An exposed helix that mixes greasy and polar side chains poses a double problem: a binder must cover the hydrophobic surface while replacing the hydrogen bonds that nearby polar groups make with water. The target here, a MarR family transcriptional regulator, presented such a site to an antibody Fv.

Target sequence: MAKLTNYQLNTLRAISEGQVMLRGRFDRYWWESTDTLCSAVARRLKSKGLIKTVYLNPVRDRVELTASGFQTIEGANQ

Starting antibody: VH: QVQLVQSGAEVKKPGASVKVSCKAFGYTFTDYAMHWVRQAPGQGLEWVGWIGRKVKKPRYAQKFQGRVTMTRDTSISTAYMELSRLRSDDTAVYYCARGAKKGIFTLDSWGQGTMVTVSS VL: DIQMTQSPSSVSASVGDRVTIACQASQYVNNNVNWYQQRPGKAPQLLIYKASNLQSGVPSRFSGSGSGTDFTLTINSLQPEDFATYYCQQVDLLPLTFGGGTKLEIK

Folding the sequences together gives this model.
């Protein structure tokens, strides 16, 4: 399994613990609770198949972990 | 070898709760995730949810959200599923099933099943 | 939720026959499909994982194939002990979902 940075792994953990990540116009990603942008890490995780976007409404998607995303958390040594 | 032994059959009235246990043998309990799957009489398999080893928050199928709680006691290698506000369509055999190490959603070992009957 | 549509719902066949069971996902699941056998009165048992990998101890007459949305389980040279119900399961995205099952009856 390809090794993730600590930031990438902690992003997966935050989603698994219930933090809501959204995707909107211009392929922007942010944390709902803080309005903090996280687009770079989100795109990287999506390209690795660790997250997917799921339709929420016409202007936003909700981000969910894939099976591979959960497997990555379960296999991490930290 | 690997064995999952579940608690015995339960008969409950509507509105009650049930807690099913699943004791693990023959492997390191804390290295594997646990799933719960149910099967109504004469029907197919339905995934209820899972509890991971490092993912701390259990995940449940939406229809059980708010009524099911999955826990584990690592000191006695036992997983639990508690289902509340029971109704007649919760009558089913409930299975625990172990998630494989390199495929946590692959159910490679199953308990014998626990029949839960909900009748008025 | 990803629906898994399994066909046929039942099949009657003779010992020695080749039987194929189909499963279709409502969206792309890569190769993230498992197959289980359930004999009457027993818990399910894993047969195939990741579409085509045979679980340890499963006879070689069982094989799986497919990717994307279309998956098959094949039993070559059917034996009396293969009388059971078979389920596919997608494991790509939560909630995990099973096909409706295929009951295999031996003539």
């Amino acid at each position: 399994m390809a090794k993730l940075t600590n930031y990438q792994l902690n992003t997966l953990r935050a989603i698994s613990e219930g933090q809501v990540m959204l995707r909107g116009r211009f392929d922007r990603y942010w944390w709902e609770s803080t309005d903090t942008l996280c687009s770079a890490v989100a795109r990287r995780l999506k390209s690795k198949g660790l997250i997917k976007t799921v339709y929420l409404n016409p202007v936003r998607d909700r981000v969910e972990l894939t099976a591979s995303g959960f497997q990555t958390i379960e296999g991490a040594n930290q | 070898q690997v064995q999952l032994v579940q608690s015995g059959a339960e008969v409950k009235k509507p509105g009650a709760s049930v807690k099913v246990s699943c004791k693990a043998f023959g492997y390191t309990f804390t290295d594997y995730a646990m799933h719960w799957v149910r099967q109504a009489p004469g029907q197919g398999l339905e995934w209820v949810g899972w509890i991971g080893r490092k993912v701390k928050k259990p995940r449940y199928a939406q229809k059980f959200q708010g009524r099911v709680t999955m826990t584990r006691d690592t000191s006695i290698s036992t997983a639990y599923m508690e289902l509340s506000r029971l109704r007649s369509d919760d009558t089913a055999v409930y299975y625990c099933a172990r998630g494989a190490k390199k495929g946590i959603f692959t159910l490679d070992s199953w308990g014998q099943g626990t029949m839960v009957t909900v009748s008025s | 939720d990803i629906q898994m549509t399994q066909s046929p719902s039942s099949v009657s066949a003779s010992v020695g026959d080749r039987v194929t069971i189909a499963c279709q996902a409502s969206q792309y699941v890569n190769n993230n499909v498992n197959w289980y056998q359930q004999r009457p009165g027993k818990a399910p048992q894993l047969l195939i994982y990741k579409a085509s990998n045979l679980q340890s101890g499963v006879p070689s007459r069982f094989s799986g194939s497919g990717s994307g949305t279309d998956f098959t389980l094949t039993i070559n040279s059917l034996q009396p002990e293969d009388f059971a119900t078979y389920y596919c399961q997608q494991v790509d995205l939560l909630p995990l979902t099973f096909g409706g099952g295929t009951k295999l009856e031996i003539k």

All structures and outcomes below came from computation, and no affinity was measured. Antibody residues are marked HC (heavy chain) or LC (light chain) and numbered sequentially along each chain. Unmarked residues belong to the target.

## Design 1

HC Val55His/Ile104Met replaced two residues that rested on Phe70 and Glu74, the valine also touching Ile73 and the isoleucine Gln71. The design scored below the starting antibody, which remained the running best. The variant could not be placed reliably on the target, so contacts offered no explanation.

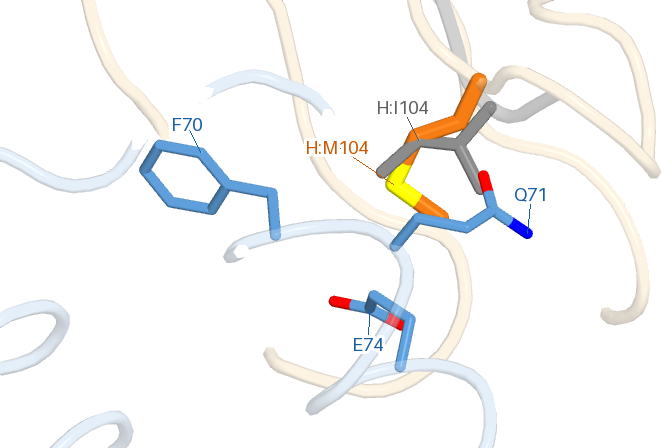
HC Ile104Met beside Phe70, Gln71 and Glu74, with the old side chain gray, the new one orange and target residues blue. Here and below, any dashes link polar atoms that lie close in one sampled model; the text goes by what most predictions agree on, which may be fewer bonds.

## Design 2

HC Arg53Tyr/Val55His replaced the same valine and an arginine hydrogen-bonded to the Glu74 backbone. The pair was predicted to destabilize the complex. The tyrosine lacked that side-chain bond, and the histidine packed only against Ile73. Reduced coverage of Phe70 may have contributed.

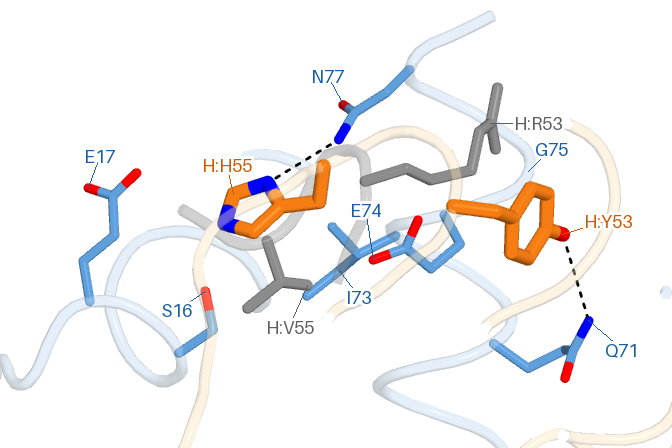
HC Arg53Tyr/Val55His with target residues including Ile73 and Glu74.

## Design 3

HC Lys102Gln and LC Asp92Gln altered a lysine that grazed Gln71 and an aspartate salt-bridged to Lys52. The result was a poorer predicted binder. HC Gln102 made no lasting contact, while LC Gln92 kept a backbone bond to Ala67 but lost the charge pair, a plausible cause.

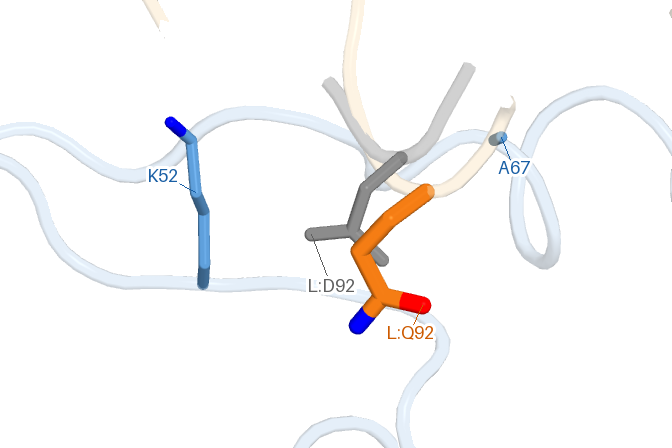
LC Asp92Gln beside Lys52 and Ala67.

## Design 4

HC Gly52Arg/Val55Phe enlarged a glycine that skimmed Glu74 and the valine lying on Phe70, Ile73 and Glu74. This was predicted to be deleterious. The arginine reached Ser16 and Phe70 and salt-bridged Glu74, but the phenylalanine found no steady partner. Backbone bonds from this loop to Glu74 disappeared, perhaps outweighing the gains.

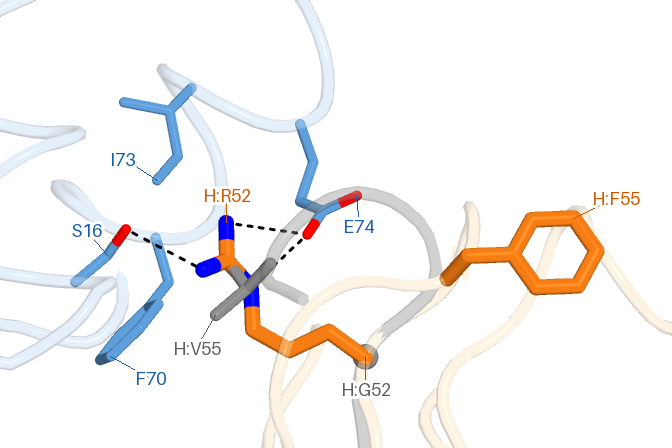
HC Gly52Arg/Val55Phe near Ser16, Phe70, Ile73 and Glu74, with the old binder overlaid on the new pose.

## Design 5

HC Arg53Tyr/Gly103Asn came with LC Tyr28Asn. The arginine had bonded to Glu74, while the glycine and tyrosine only brushed Gln71 and Lys52, respectively. The combination was predicted to be beneficial and became the running best. HC Tyr53 retained a backbone bond to Glu74, and the backbones of HC Asn103 and LC Asn28 now bonded to Gln71 and Lys52. These additions may explain the gain, though no mutation was isolated.

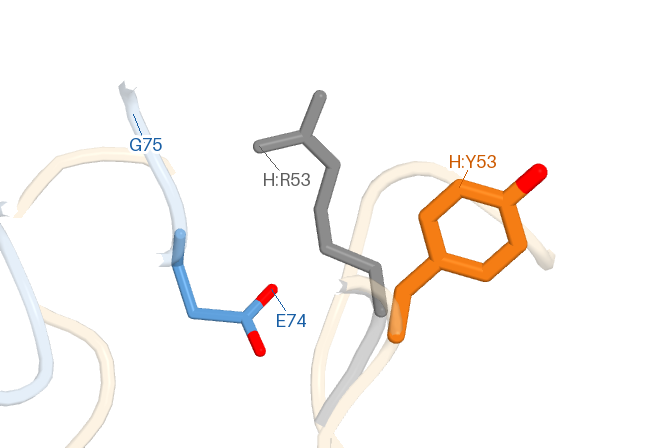
HC Arg53Tyr beside Glu74 and Gly75.

## Design 6

HC Gly52Asp/Lys57Gly/Phe105Tyr changed the glycine near Glu74, a lysine skirting Ser16 to Gly18, and a phenylalanine seated on Ala67 and Phe70. It scored far below the running best and gave no dependable structure. Repulsion between the aspartate and Glu74, or burial of the tyrosine hydroxyl, remained conjectures.

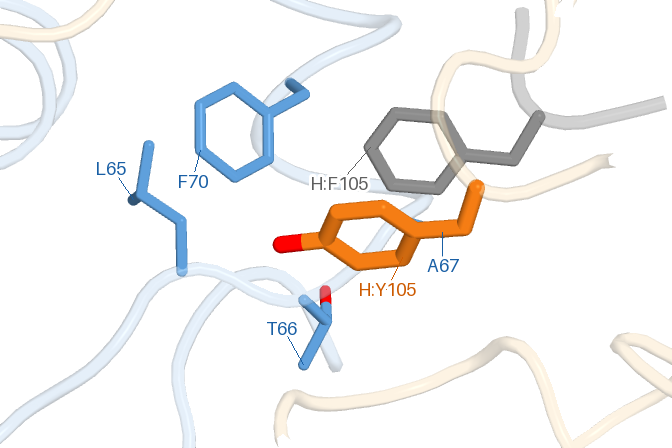
HC Phe105Tyr with Leu65, Thr66, Ala67 and Phe70.

## Design 7

LC Val91Tyr/Asp92Ser/Leu94Ile replaced a valine grazing Ala67, the aspartate paired with Lys52 and a leucine against Phe70. The set was predicted to be severely damaging. The tyrosine still grazed Ala67 and the isoleucine still met Phe70, but the serine lost both the salt bridge and the Ala67 backbone bond. LC Asn28 also released Lys52, making loss of that anchor a likely cause.

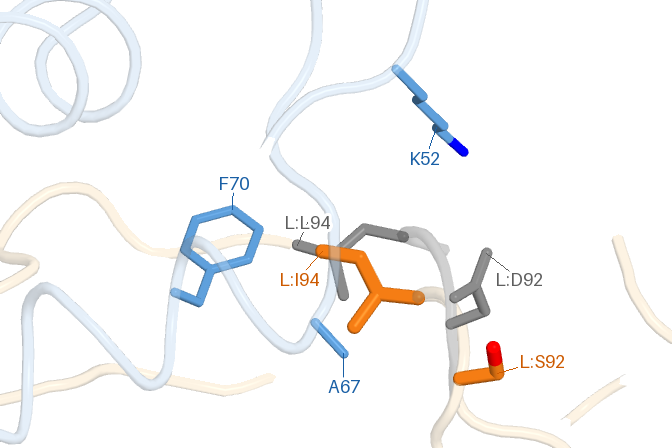
LC Asp92Ser/Leu94Ile with Lys52, Ala67 and Phe70.

## Design 8

HC Gly52Ser and LC Leu94His revisited the glycine by Glu74 and the leucine on Phe70. Together they made a poorer predicted binder. The histidine stayed on Phe70 and the serine bonded to Glu74, but the backbones of HC Tyr53 and HC Lys54 let go of that glutamate. A side chain at HC position 52 again appeared to disturb the loop.

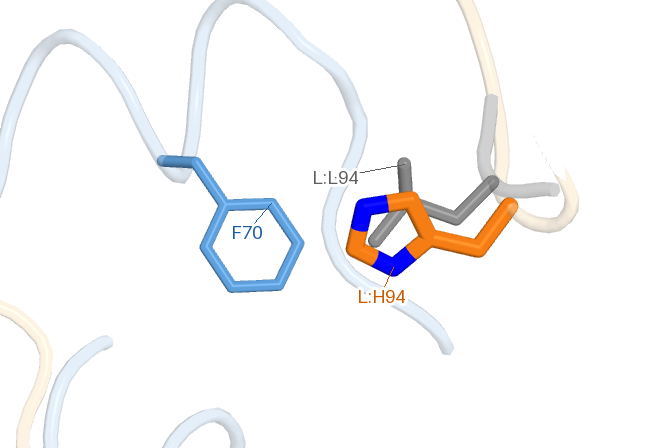
LC Leu94His beside Phe70.

## Design 9

HC Arg59Lys accompanied LC Asn28Asp/Val91Tyr. The arginine had bonded to the Ile15 and Ser16 backbones and the asparagine to Lys52, while the valine lay near Ala67. The changes were predicted to be neutral and were not kept. The lysine held Ser16 and touched Phe70, the aspartate preserved the backbone bond, and the tyrosine packed against Ala67. Its tolerance here suggested that design 7 had suffered mainly from its other mutations.

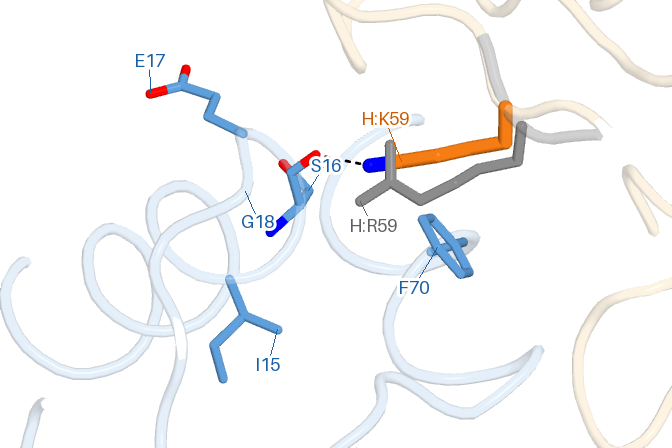
HC Arg59Lys with target residues including Ile15, Ser16 and Phe70.

## Design 10

HC Val55His/Lys56Leu changed the valine on Phe70, Ile73 and Glu74 and a lysine with no regular target contact. The pair was predicted to stabilize the complex and was carried forward. The leucine took over the valine's contacts, while the histidine touched Ile73, Glu74 and Ala76 and hydrogen-bonded to the Ala76 backbone. Both residues bonded to Glu74 through their own backbones. This histidine had featured in two losing designs, so it may have needed a hydrophobic neighbour to cover Phe70.

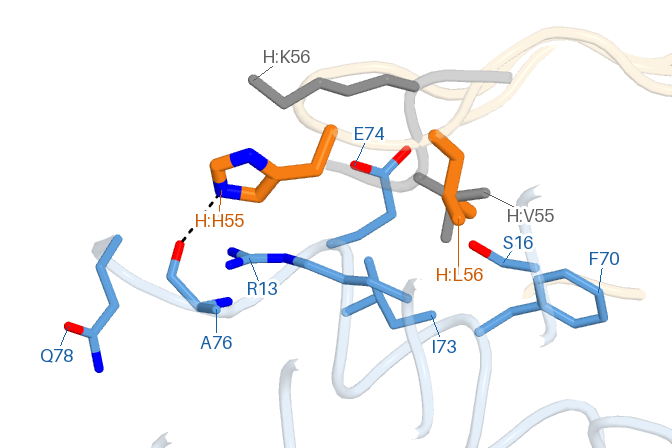
HC Val55His/Lys56Leu near Phe70, Ile73, Glu74 and Ala76, with the old binder overlaid on the new pose.

## Design 11

HC Leu56His/Asn103Arg exchanged that leucine on Phe70 and an asparagine now only brushing Ala67 and Gln71. A much poorer predicted binder resulted. The arginine's backbone bonded to Gln71, and the new histidine met Ile73 and Glu74 but missed Phe70. HC His55 also lost its Ile73 packing and Glu74 backbone bond, suggesting that a polar ring fitted the leucine's place badly.

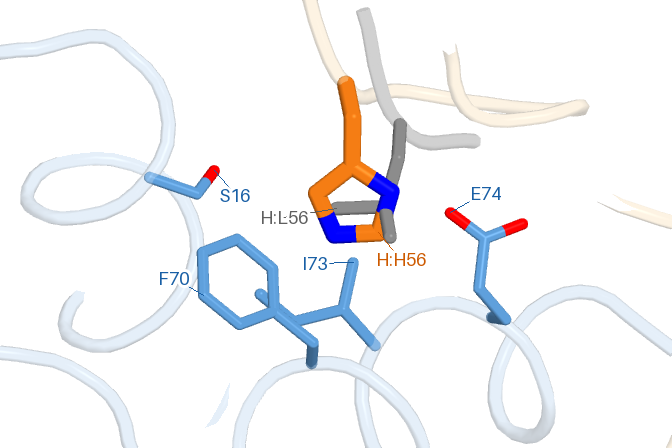
HC Leu56His with Ser16, Phe70, Ile73 and Glu74.

## Design 12

HC Trp50Met/Ile104Asn replaced a tryptophan against Phe70 and an isoleucine against Ala67 and Gln71. The pair was predicted to be strongly deleterious. The methionine had no stable contact, and the asparagine kept Gln71 but left Ala67. Hydrogen bonds gained elsewhere apparently could not repay the lost hydrophobic packing.

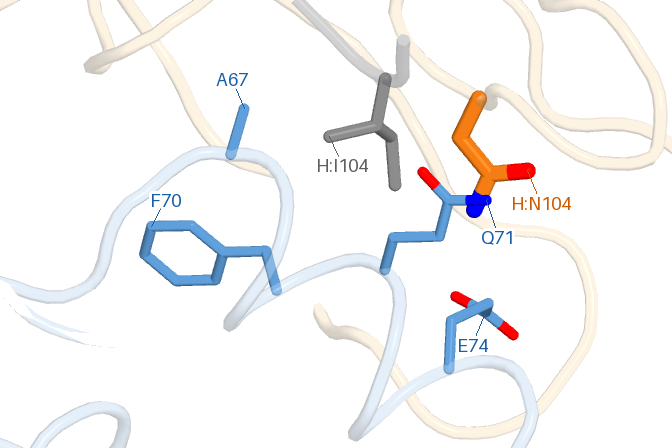
HC Ile104Asn with Ala67, Phe70, Gln71 and Glu74.

## Design 13

HC Tyr53Trp/Arg59Thr and LC Asp92Ser altered residues contacting Glu74, Phe70 and Lys52, respectively. The design scored far below the running best. No trustworthy arrangement emerged, leaving the cause unresolved, although serine could not have supplied the salt bridge.

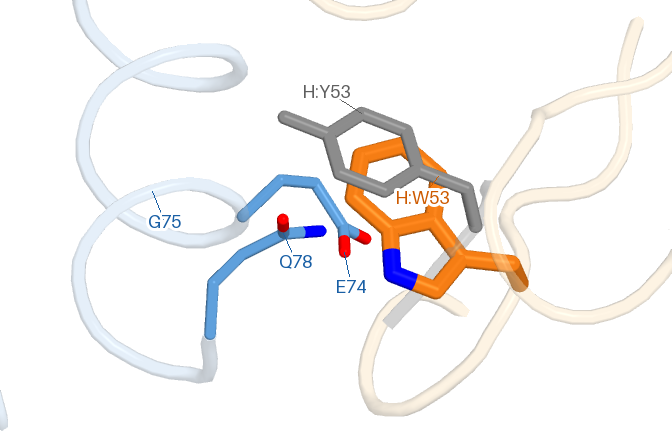
HC Tyr53Trp beside Glu74, Gly75 and Gln78.

## Design 14

HC Met34Thr and LC Val91Ile changed a methionine without steady target contact and the valine grazing Ala67. They were predicted to be advantageous and entered the running best. Neither new residue consistently touched the target, so the contacts did not explain the gain.

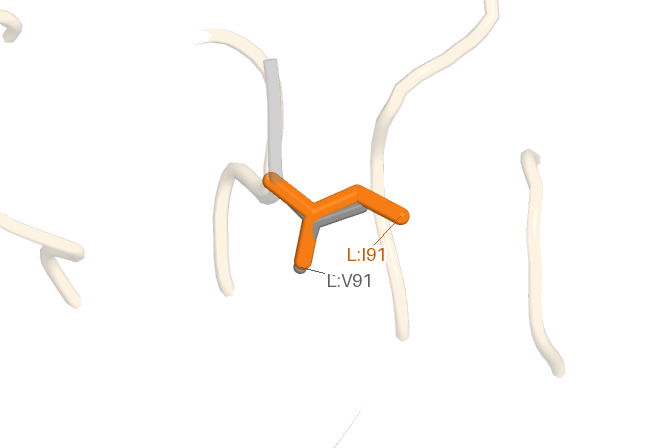
LC Val91Ile, with no target residue near enough to draw.

## Design 15

HC Leu56Asn/Phe105Ser substituted two residues on Phe70, the leucine also covering Ile73 and Glu74 and the phenylalanine Thr66 and Ala67. This was predicted to destabilize the complex greatly. The antibody adopted a different pose, with the asparagine disengaged and the serine merely brushing the target's Thr34. Removing both hydrophobic groups probably undermined the original fit.

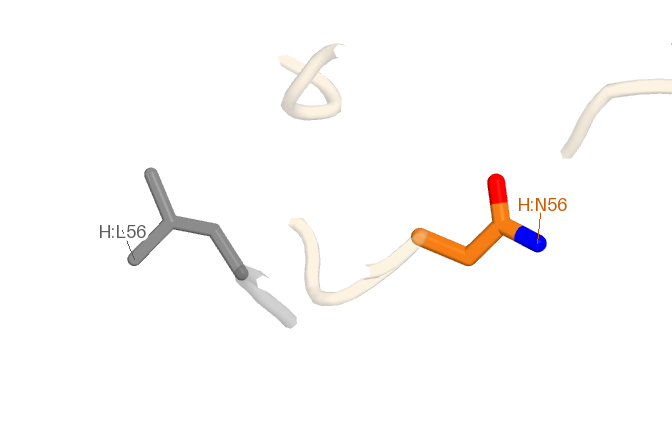
HC Leu56Asn, with the old binder overlaid on the new pose and no target residue near enough to draw.

## Design 16

HC Tyr53His/Leu56Lys/Lys57His changed the tyrosine on Glu74, the leucine on Phe70, Ile73 and Glu74, and a lysine just reaching Glu17. The trio was predicted to be highly damaging. HC His57 packed against Glu17, but HC His53 scarcely met Glu74, HC Lys56 made no steady contact, and the loop's bonds to Ala76 vanished. Loss of the leucine was again a likely contributor.

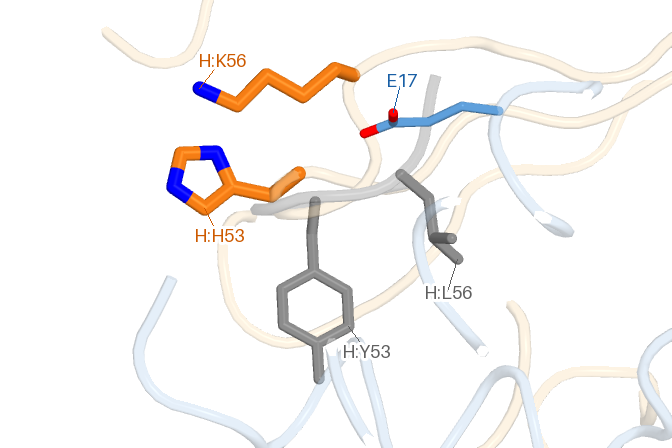
HC Tyr53His/Leu56Lys with Glu17, the old binder overlaid on the new pose.

## What the predictions favored

Design 14 was the overall best and scored far above the start. It carried HC Met34Thr/Arg53Tyr/Val55His/Lys56Leu/Gly103Asn and LC Tyr28Asn/Val91Ile.

Final antibody: VH: QVQLVQSGAEVKKPGASVKVSCKAFGYTFTDYATHWVRQAPGQGLEWVGWIGYKHLKPRYAQKFQGRVTMTRDTSISTAYMELSRLRSDDTAVYYCARGAKKNIFTLDSWGQGTMVTVSS VL: DIQMTQSPSSVSASVGDRVTIACQASQNVNNNVNWYQQRPGKAPQLLIYKASNLQSGVPSRFSGSGSGTDFTLTINSLQPEDFATYYCQQIDLLPLTFGGGTKLEIK

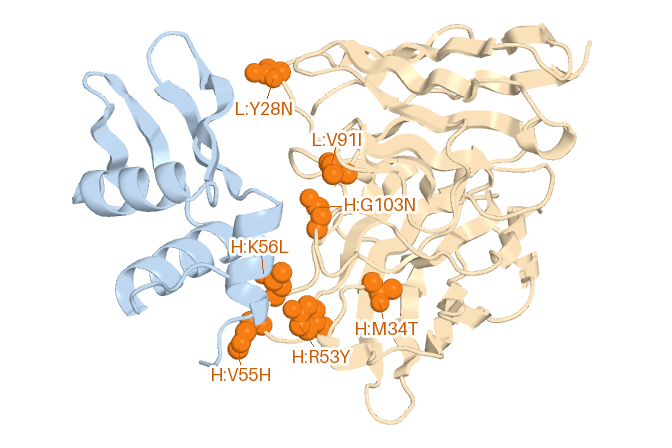
The final complex, with the target pale blue, the binder pale orange and side chains differing from the start as orange spheres.

The predictions favored aromatic and aliphatic cover over Ala67, Phe70 and Ile73, supplied by HC Trp50, HC Leu56, HC Ile104, HC Phe105 and LC Leu94. Around that patch, they favored backbone hydrogen bonds from HC residues 53 to 56 to Glu74 and from HC residues 101, 102 and 104 to Gln71. Polar side chains at HC positions 54 and 55 reached the Ala76 backbone, and an acid at LC position 92 paired with Lys52.

Because mutations always came in groups, individual preferences remained inferences. The pattern argued against adding a side chain at HC Gly52, removing the charge of LC Asp92, or putting polar residues at HC positions 56, 104 and 105.